The site on this target, a WYL domain-containing protein from Gammaproteobacteria, poses a mixed chemical problem. Loops bearing charged and aromatic side chains lie alongside nonpolar patches on helices and strands, and a nanobody has to accommodate both. The structures described here are predictions, and every effect on binding is a computed judgment of the modelled interface, never a measurement.

Target sequence: MSGILHALKHKQRIDVGYASVSNPEFESRIISPHNLVFDGARWHVRAYCEKNRDFRDFVLTRFNGECEIEGPAKYDQQNDTLWQTQLVVSIEPDPRLTANKAKIIALDHQMHQQPNGHYKRNLKVRATLLLYLLKQLRVDSYQANPEAQQIILSPDCLASLQPYMP

Starting nanobody: QVQLVESGGGSVQAGGSLRLSCAASGVLSNVKQLGWFRQAPGKQREFVAAIEVDDGSTYYADSVKGRFTITRDNAKNTMYLQMDSLKPEDTAVYYCNARVALLRNVVFDYWGQGTQVTVSS

The two are predicted to dock like this:
Amino acid sequence: MSGILHALKHKQRIDVGYASVSNPEFESRIISPHNLVFDGARWHVRAYCEKNRDFRDFVLTRFNGECEIEGPAKYDQQNDTLWQTQLVVSIEPDPRLTANKAKIIALDHQMHQQPNGHYKRNLKVRATLLLYLLKQLRVDSYQANPEAQQIILSPDCLASLQPYMP
Amino acid sequence: QVQLVESGGGSVQAGGSLRLSCAASGVLSNVKQLGWFRQAPGKQREFVAAIEVDDGSTYYADSVKGRFTITRDNAKNTMYLQMDSLKPEDTAVYYCNARVALLRNVVFDYWGQGTQVTVSS
């Protein structure tokens, strides 16, 4: 357990036992951790994975506790292009809400009133974290009831976000 | 992708009727809800009525319930708002709206250009 945190702090390459829902048996992986990420529910470690030959997120609870140091990390966050890419997510209250309800939703989400009287909030996010943010905001599902939906994604940001959504 | 064109606006005396149309075109496969909004001079835009694409369920603002009816012609990709028992306070620009869920079900709206409805007392 502390071996992953140690490797993250000291930029080390480690051999760990990891399992997933799609591959439920523990197997050895060599990874180089560079950051911890909270997705709103669970902690992940962002690491270069030598099996995948790319960066990915690993759920912390899915390690079996085995950790062998394999030397200094060859790749770090500076090599993680999606980690280094900053995006802007713009949100606004559901326009089906009455003005009084939209004001309350704007307060809940710390939106700023624009000169035209409409509410909006711009949120910065790393490209690799985009989907976690959209899920946390619940703008990744349709709700027929505007009081359940509360907020929508502003059309202003769609073109810039599209390349980073699978 | 979605273009919305309103028609059918005009002037009418109080107690009269009008029927608005909204023709939808473009990529329509992800449209979840179609609806009408209106904006009176000096006021904020407000919800009027909506219809679910999947099951045809309808919703109305309290101020128009019982007087307005939203319907849809799926074959023509056209939505209608029948407005009966019109009042001067219904005077507004009426906007057609489409709510889509796209890009991993991300929810956002497309808007039409608006059509003027004027109700004289």
């Amino acid at each position: 357990m502390s071996g992953i945190l140690h490797a993250l702090k000291h930029k080390q390459r480690i051999d760990v036992g990891y399992a997933s829902v799609s591959n439920p048996e523990f197997e050895s992986r060599i990874i180089s951790p560079h950051n911890l990420v909270f997705d709103g529910a669970r902690w992940h470690v962002r690491a270069y994975c030598e099996k995948n030959r790319d960066f990915r997120d690993f759920v912390l609870t899915r390690f079996n506790g085995e950790c062998e140091i394999e030397g200094p990390a060859k790749y770090d966050q500076q090599n993680d292009t999606l980690w280094q890419t900053q995006l802007v997510v713009s949100i606004e209250p559901d326009p089906r809400l009455t003005a009084n309800k939209a004001k309350i939703i704007a307060l809940d989400h710390q939106m700023h009133q624009q000169p035209n009287g409409h509410y909006k909030r711009n949120l910065k996010v790393r490209a690799t974290l985009l989907l976690y943010l959209l899920k946390q905001l619940r703008v990744d599902s349709y709700q027929a009831n505007p009081e359940a939906q509360q907020i929508i994604l502003s059309p202003d940001c769609l073109a810039s976000l599209q390349p980073y959504m699978p | 992708q979605v273009q919305l064109v309103e028609s059918g606006g005009g002037s009418v005396q109080a107690g009269g009727s009008l029927r608005l149309s909204c023709a939808a075109s473009g990529v329509l496969s992800n449209v979840k809800q179609l609806g009408w909004f209106r904006q009176a001079p000096g006021k904020q835009r407000e919800f009027v009525a909506a219809i679910e694409v999947d099951d045809g369920s309808t919703y109305y603002a309290d101020s128009v319930k019982g007087r307005f009816t939203i319907t849809r012609d799926n074959a023509k990709n056209t939505m209608y708002l029948q407005m009966d028992s019109l009042k001067p306070e219904d005077t507004a620009v009426y906007y057609c709206n489409a709510r889509v869920a796209l890009l991993r079900n991300v929810v956002f709206d497309y808007w039409g250009q608006g059509t003027q409805v004027t109700v004289s007392s």

Residues are numbered sequentially along each chain, without an antibody numbering scheme. Each mutant is built on the template, the best design so far, and compared with it.

The first mutant is R99L/V107E, both in CDR3. The binder's Arg99 forms a salt bridge with target Asp94 and lies against Arg96 and Tyr142, while its Val107 makes backbone hydrogen bonds to Val139 and Leu153 and touches Tyr142 and Gln149. Bearing these substitutions, the binder is predicted to bind far less strongly, and no reliable pose emerges. Losing the ion pair or burying a new carboxylate could each be responsible.

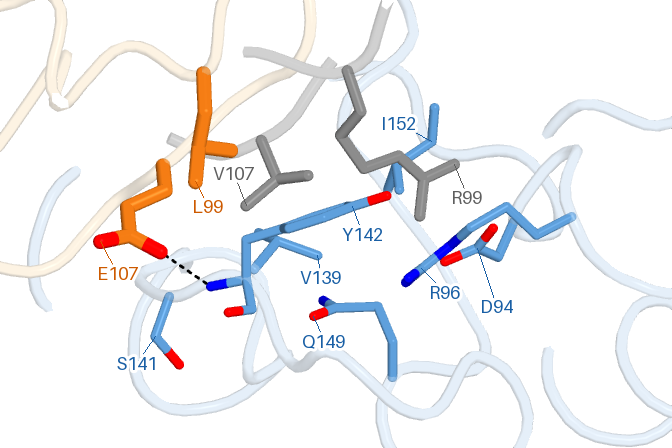
R99L/V107E near target Asp94, Arg96, Val139 and Tyr142, with old side chains gray, new ones orange and target residues blue. Dashes in these pictures mark polar contacts in a single prediction; some don't hold up in repeat predictions, and the text doesn't count them.

L103F/N105G alters the middle of CDR3, where Leu103 rests on target Gln162 and Met165, and Asn105 skims the loop from Val139 to Tyr142. The modelled interface is likely better than the template's, so both substitutions carry forward. Phe103 keeps the same partners, and Gly105 makes a backbone hydrogen bond to Ser141, although binder Val107 loses its bond to Leu153. A broader nonpolar face or a closer backbone approach may help, but the two cannot be separated here.

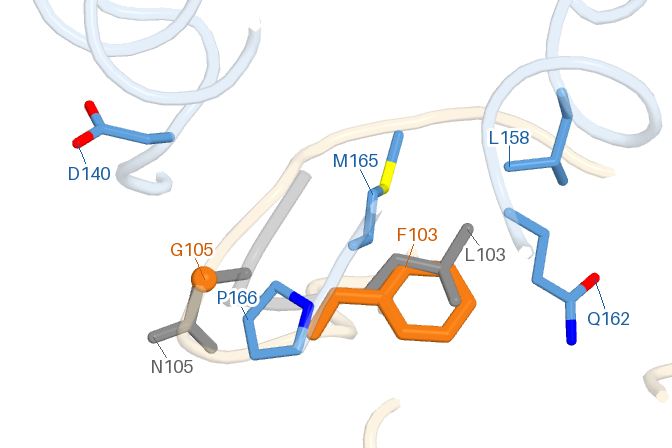
L103F/N105G beside target Asp140, Leu158, Gln162 and Met165.

V106S replaces a CDR3 valine that now contacts target Met165. Relative to the template, it makes a poorer predicted binder. Serine reaches Leu153 and Met165, but binder Phe103 loses Met165 and Gly105 loses its bond to Ser141. A small hydroxyl side chain probably fills this greasy spot poorly.

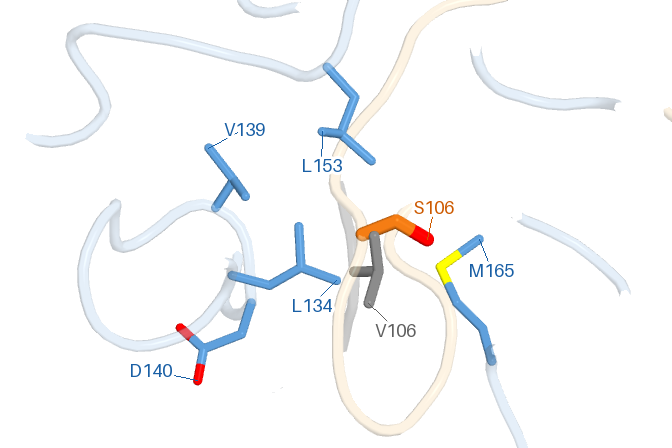
V106S among target Leu134, Val139, Leu153 and Met165.

D109P changes a CDR3 aspartate that only grazes target Pro95, Ile152 and Pro155. With it, the binder is expected to bind less strongly. Proline stays peripheral, and binder Arg104 gains Leu131, but Arg99 loses Tyr142, Val106 loses Met165 and Val107 loses its bond to Val139. These scattered changes suggest that the ring distorts CDR3.

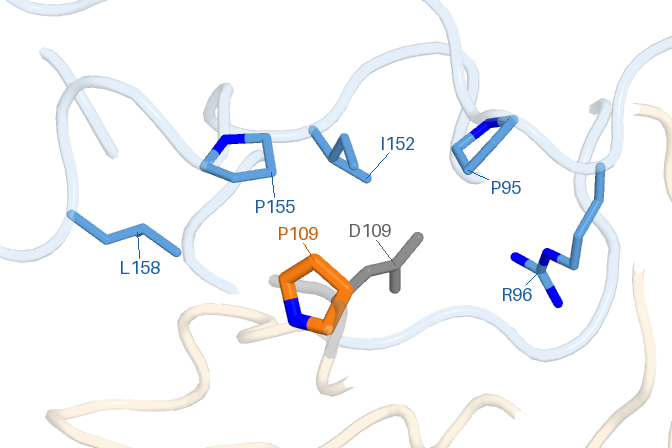
D109P near target Pro95, Ile152 and Pro155.

K32E/Y59F combines changes in CDR1, where Lys32 lies against target Tyr142, and CDR2, where Tyr59 brushes Ala144. The computed interface is likely worse than the template's. Glu32 still meets Tyr142, Phe59 has no lasting contact, and binder Tyr110 picks up Leu158. Lysine may suit the aromatic ring better than a carboxylate does, though the missing tyrosine hydroxyl could also matter.

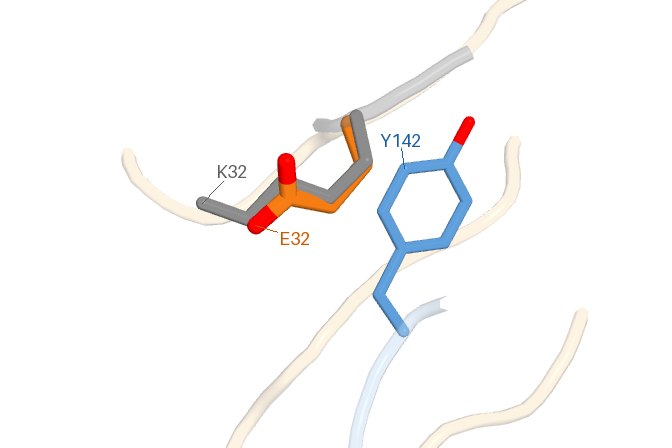
K32E beside target Tyr142.

V107P replaces the CDR3 valine that hydrogen-bonds through its backbone to target Val139 and touches Ser141 and Tyr142. It yields a better predicted binder and joins the template. Proline, which has no amide hydrogen, gives up the Val139 bond and sits against Ser141 and Ile152. Meanwhile binder Gly105 gains a backbone bond to Tyr142 and Phe108 reaches Pro155, while Val106 leaves Met165. The ring plausibly holds CDR3 in a shape that fits, repaying the lost bond.

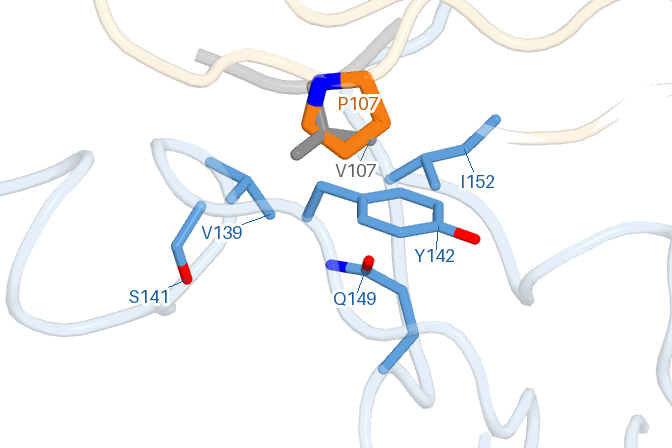
V107P among target Val139, Ser141, Tyr142 and Ile152.

G105D adds a side chain where the binder's glycine makes backbone bonds to target Ser141 and Tyr142. The mutant is predicted to bind with essentially unchanged strength, and glycine stays. Aspartate keeps the Tyr142 backbone bond and adds another from its side chain, but the Ser141 bond goes. Elsewhere, gains such as binder Phe103 meeting Pro166 seem to offset losses such as the bond from binder Gln33 to Tyr142.

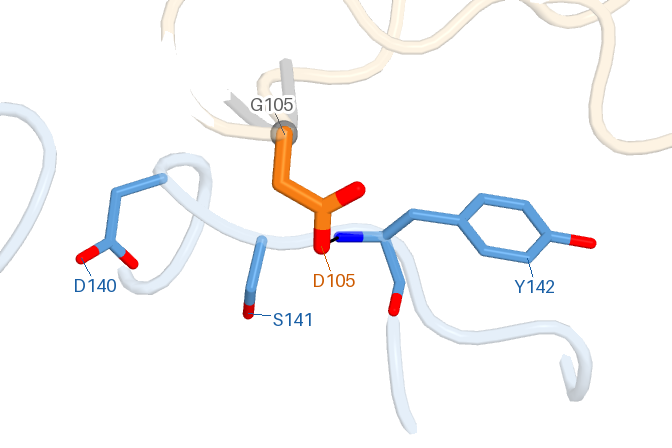
G105D beside target Asp140, Ser141 and Tyr142.

Y59F/R99I changes binder Tyr59, which now has no persistent contact, and Arg99, which pairs with target Asp94 and leans on Tyr142. The modelled interface is likely far worse, with no dependable pose. Isoleucine cannot form the salt bridge, making it the likelier culprit, although it is not tested alone.

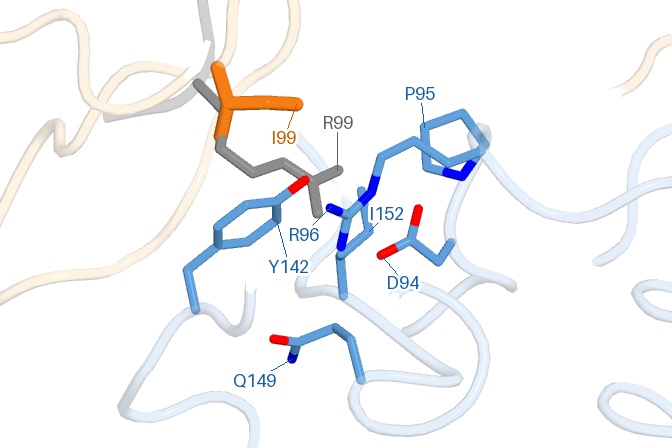
R99I near target Asp94, Arg96 and Tyr142.

R99Y replaces that same arginine, the partner of target Asp94, with no accompanying change. Relative to the template, it makes a far poorer predicted binder, again without a convincing placement. Even a large, hydrogen-bonding ring does not stand in for arginine. Every replacement tried here removes the positive charge, which suggests that the salt bridge anchors the complex despite the like charge of nearby target Arg96.

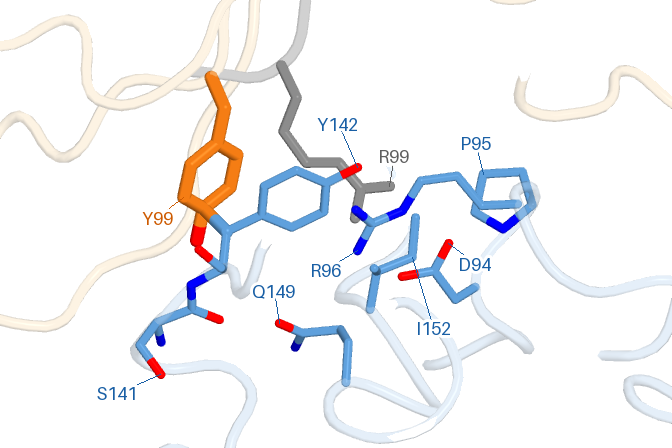
R99Y near target Asp94, Pro95, Arg96 and Tyr142.

F108Y adds a hydroxyl to the CDR3 ring lying on target Pro155 and Leu158. Bearing it, the binder is expected to bind about as strongly, and phenylalanine is retained. Tyrosine keeps both contacts, so the ring apparently does the work.

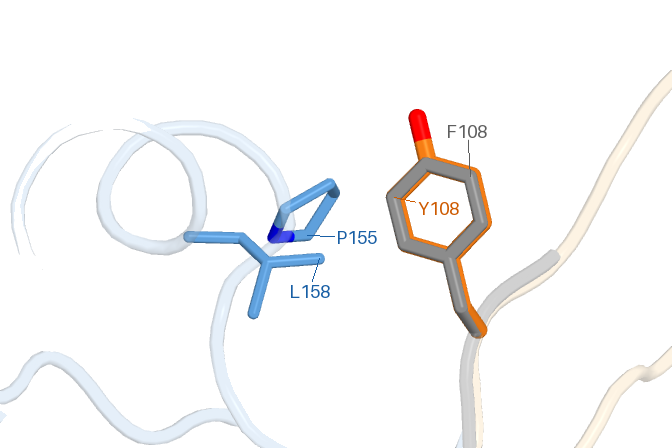
F108Y against target Pro155 and Leu158.

G105K/P107L replaces the binder's glycine, bonded to the backbone of target Ser141 and Tyr142, and its proline, seated on Ser141 and Ile152. The computed interface is likely far worse than the template's, and the complex has no trustworthy pose. Since aspartate is tolerated at 105, a side chain there is not in itself the problem. Lysine's length or charge, or a bulkier and less constrained residue at 107, may be.

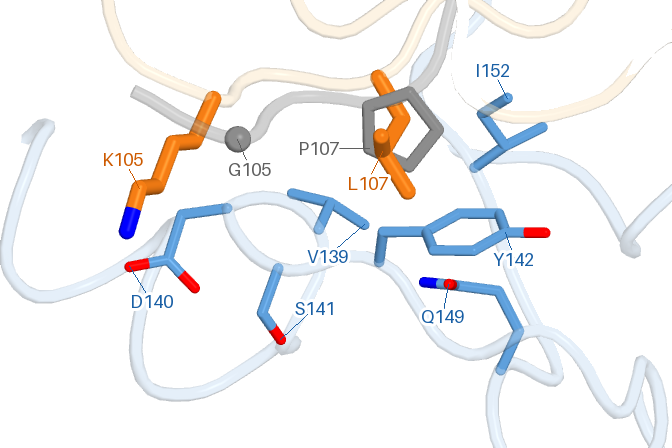
G105K/P107L near target Asp140, Ser141, Tyr142 and Ile152.

F103V/F108S changes two binder rings, Phe103 on target Leu158, Gln162 and Met165, and Phe108 on Pro155 and Leu158. The result is a poorer predicted binder. Valine scarcely reaches Met165 and serine scarcely reaches Leu158; binder Gly105 also loses its bond to Tyr142, though Arg104 gains Leu131. Uncovering this helical patch is the probable cost, with each substitution's share unknown.

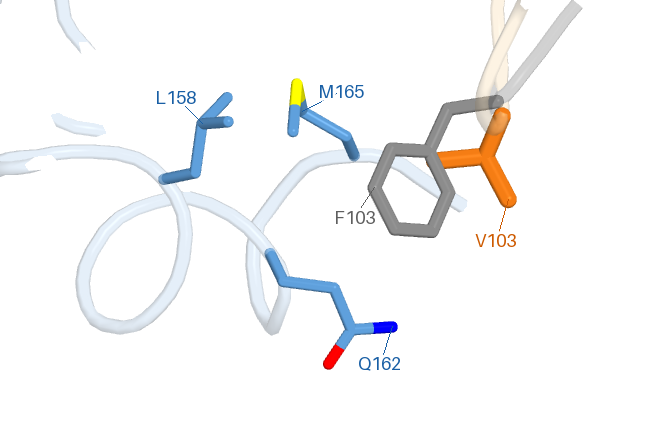
F103V beside target Leu158, Gln162 and Met165.

K32T shortens the CDR1 side chain lying on target Tyr142. With threonine there, the binder is predicted to bind far less strongly. Thr32 still touches Tyr142, but binder Glu52 no longer rests against that ring. Together with the glutamate mutant, this hints that a long, positive side chain helps organize the surroundings of Tyr142, though the contacts do not explain so large a drop.

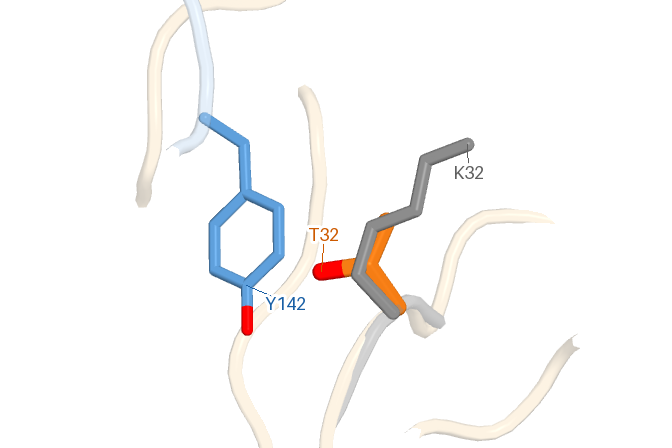
K32T beside target Tyr142.

F103Y adds a hydroxyl to the binder ring covering target Leu158, Gln162 and Met165. The modelled interface is likely about equal to the template's, which stands. Tyrosine holds Gln162 and Met165 and lets go of Leu158, so either ring seems adequate.

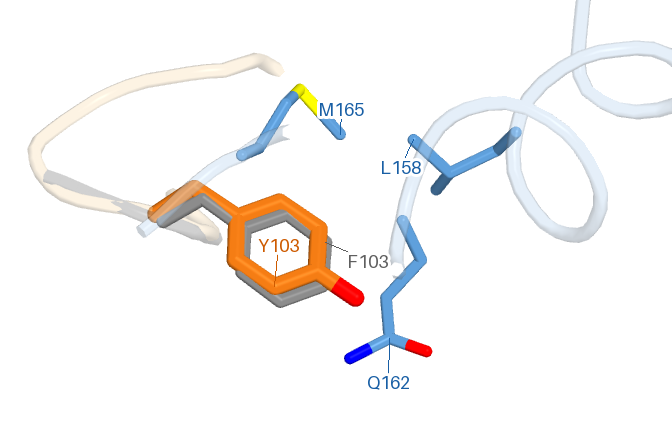
F103Y beside target Leu158, Gln162 and Met165.

A101V/V106I enlarges two CDR3 residues: Ala101, which makes no consistent contact, and Val106, which touches target Asp140 and Leu153. The pair makes a better predicted binder and enters the template. Val101 reaches Tyr142, and Ile106 spans Leu153 and Met165. Binder Pro107 gains Tyr142 and Arg104 gains Leu131, while Gly105 loses its Tyr142 bond. Fuller nonpolar packing is the likely reason, though neither substitution can take the credit alone.

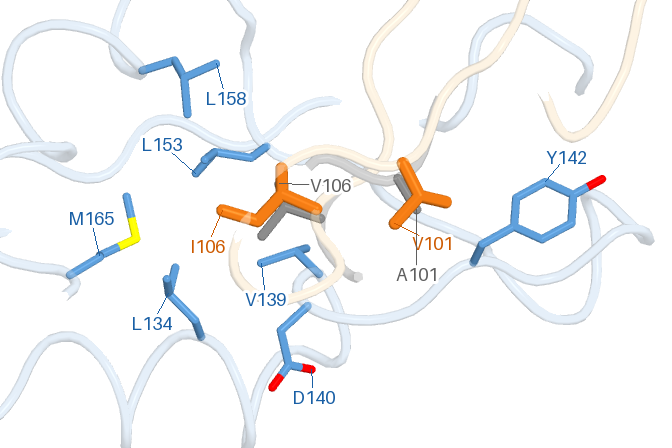
A101V/V106I among target Tyr142, Leu153, Leu158 and Met165.

D109T changes the CDR3 aspartate in light contact with target Pro95 and Ile152. The mutant is expected to bind far less strongly, and aspartate stays. Threonine just brushes Pro95, and binder framework residue Gln44 loses His118. These small changes do not account for the outcome. Since proline also fares worse here, aspartate may support the shape of CDR3.

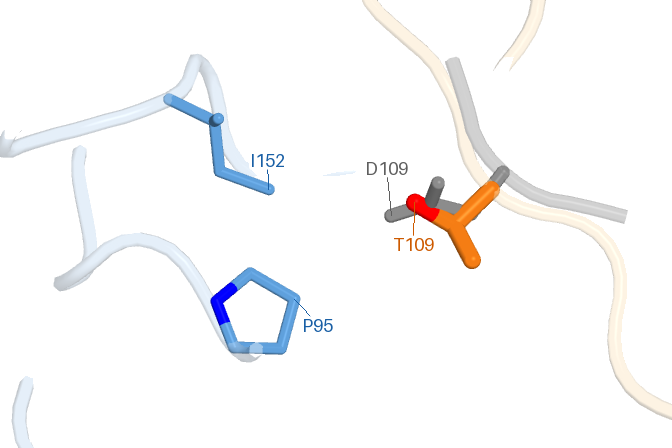
D109T near target Pro95 and Ile152.

The best design overall carries A101V/L103F/N105G/V106I/V107P. Its interface is confidently modelled, and it is predicted to bind far better than the starting nanobody.

Final sequence: QVQLVESGGGSVQAGGSLRLSCAASGVLSNVKQLGWFRQAPGKQREFVAAIEVDDGSTYYADSVKGRFTITRDNAKNTMYLQMDSLKPEDTAVYYCNARVVLFRGIPFDYWGQGTQVTVSS

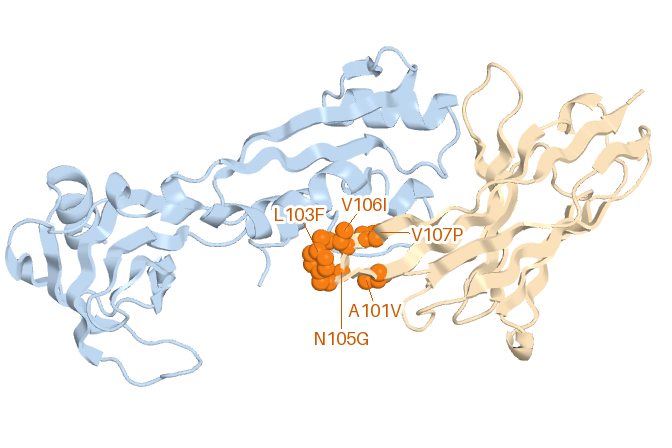
The final complex, with the target pale blue, the binder pale orange and side chains that differ from the start as orange spheres.

Against this target, the predictions favor a binder with arginine at 99 to pair with target Asp94, and lysine at 32 against target Tyr142. The binder's Gln33, Glu52 and Val101 also gather around that tyrosine, while its framework Phe37 and Phe47 cover the target loop holding Pro95 and Arg96. Along CDR3, the models prefer phenylalanine or tyrosine at 103 and 108 for the target's helical patch from Pro155 to Met165, and a branched nonpolar residue at 106 for Leu153 and Met165. Glycine or aspartate at 105 and proline at 107 suit the target loop around Ser141, and aspartate is worth keeping at 109 despite its scant contacts. The predictions argue against removing the positive charge at 32 or 99, putting serine at 106, shrinking both aromatic rings, or combining lysine at 105 with leucine at 107.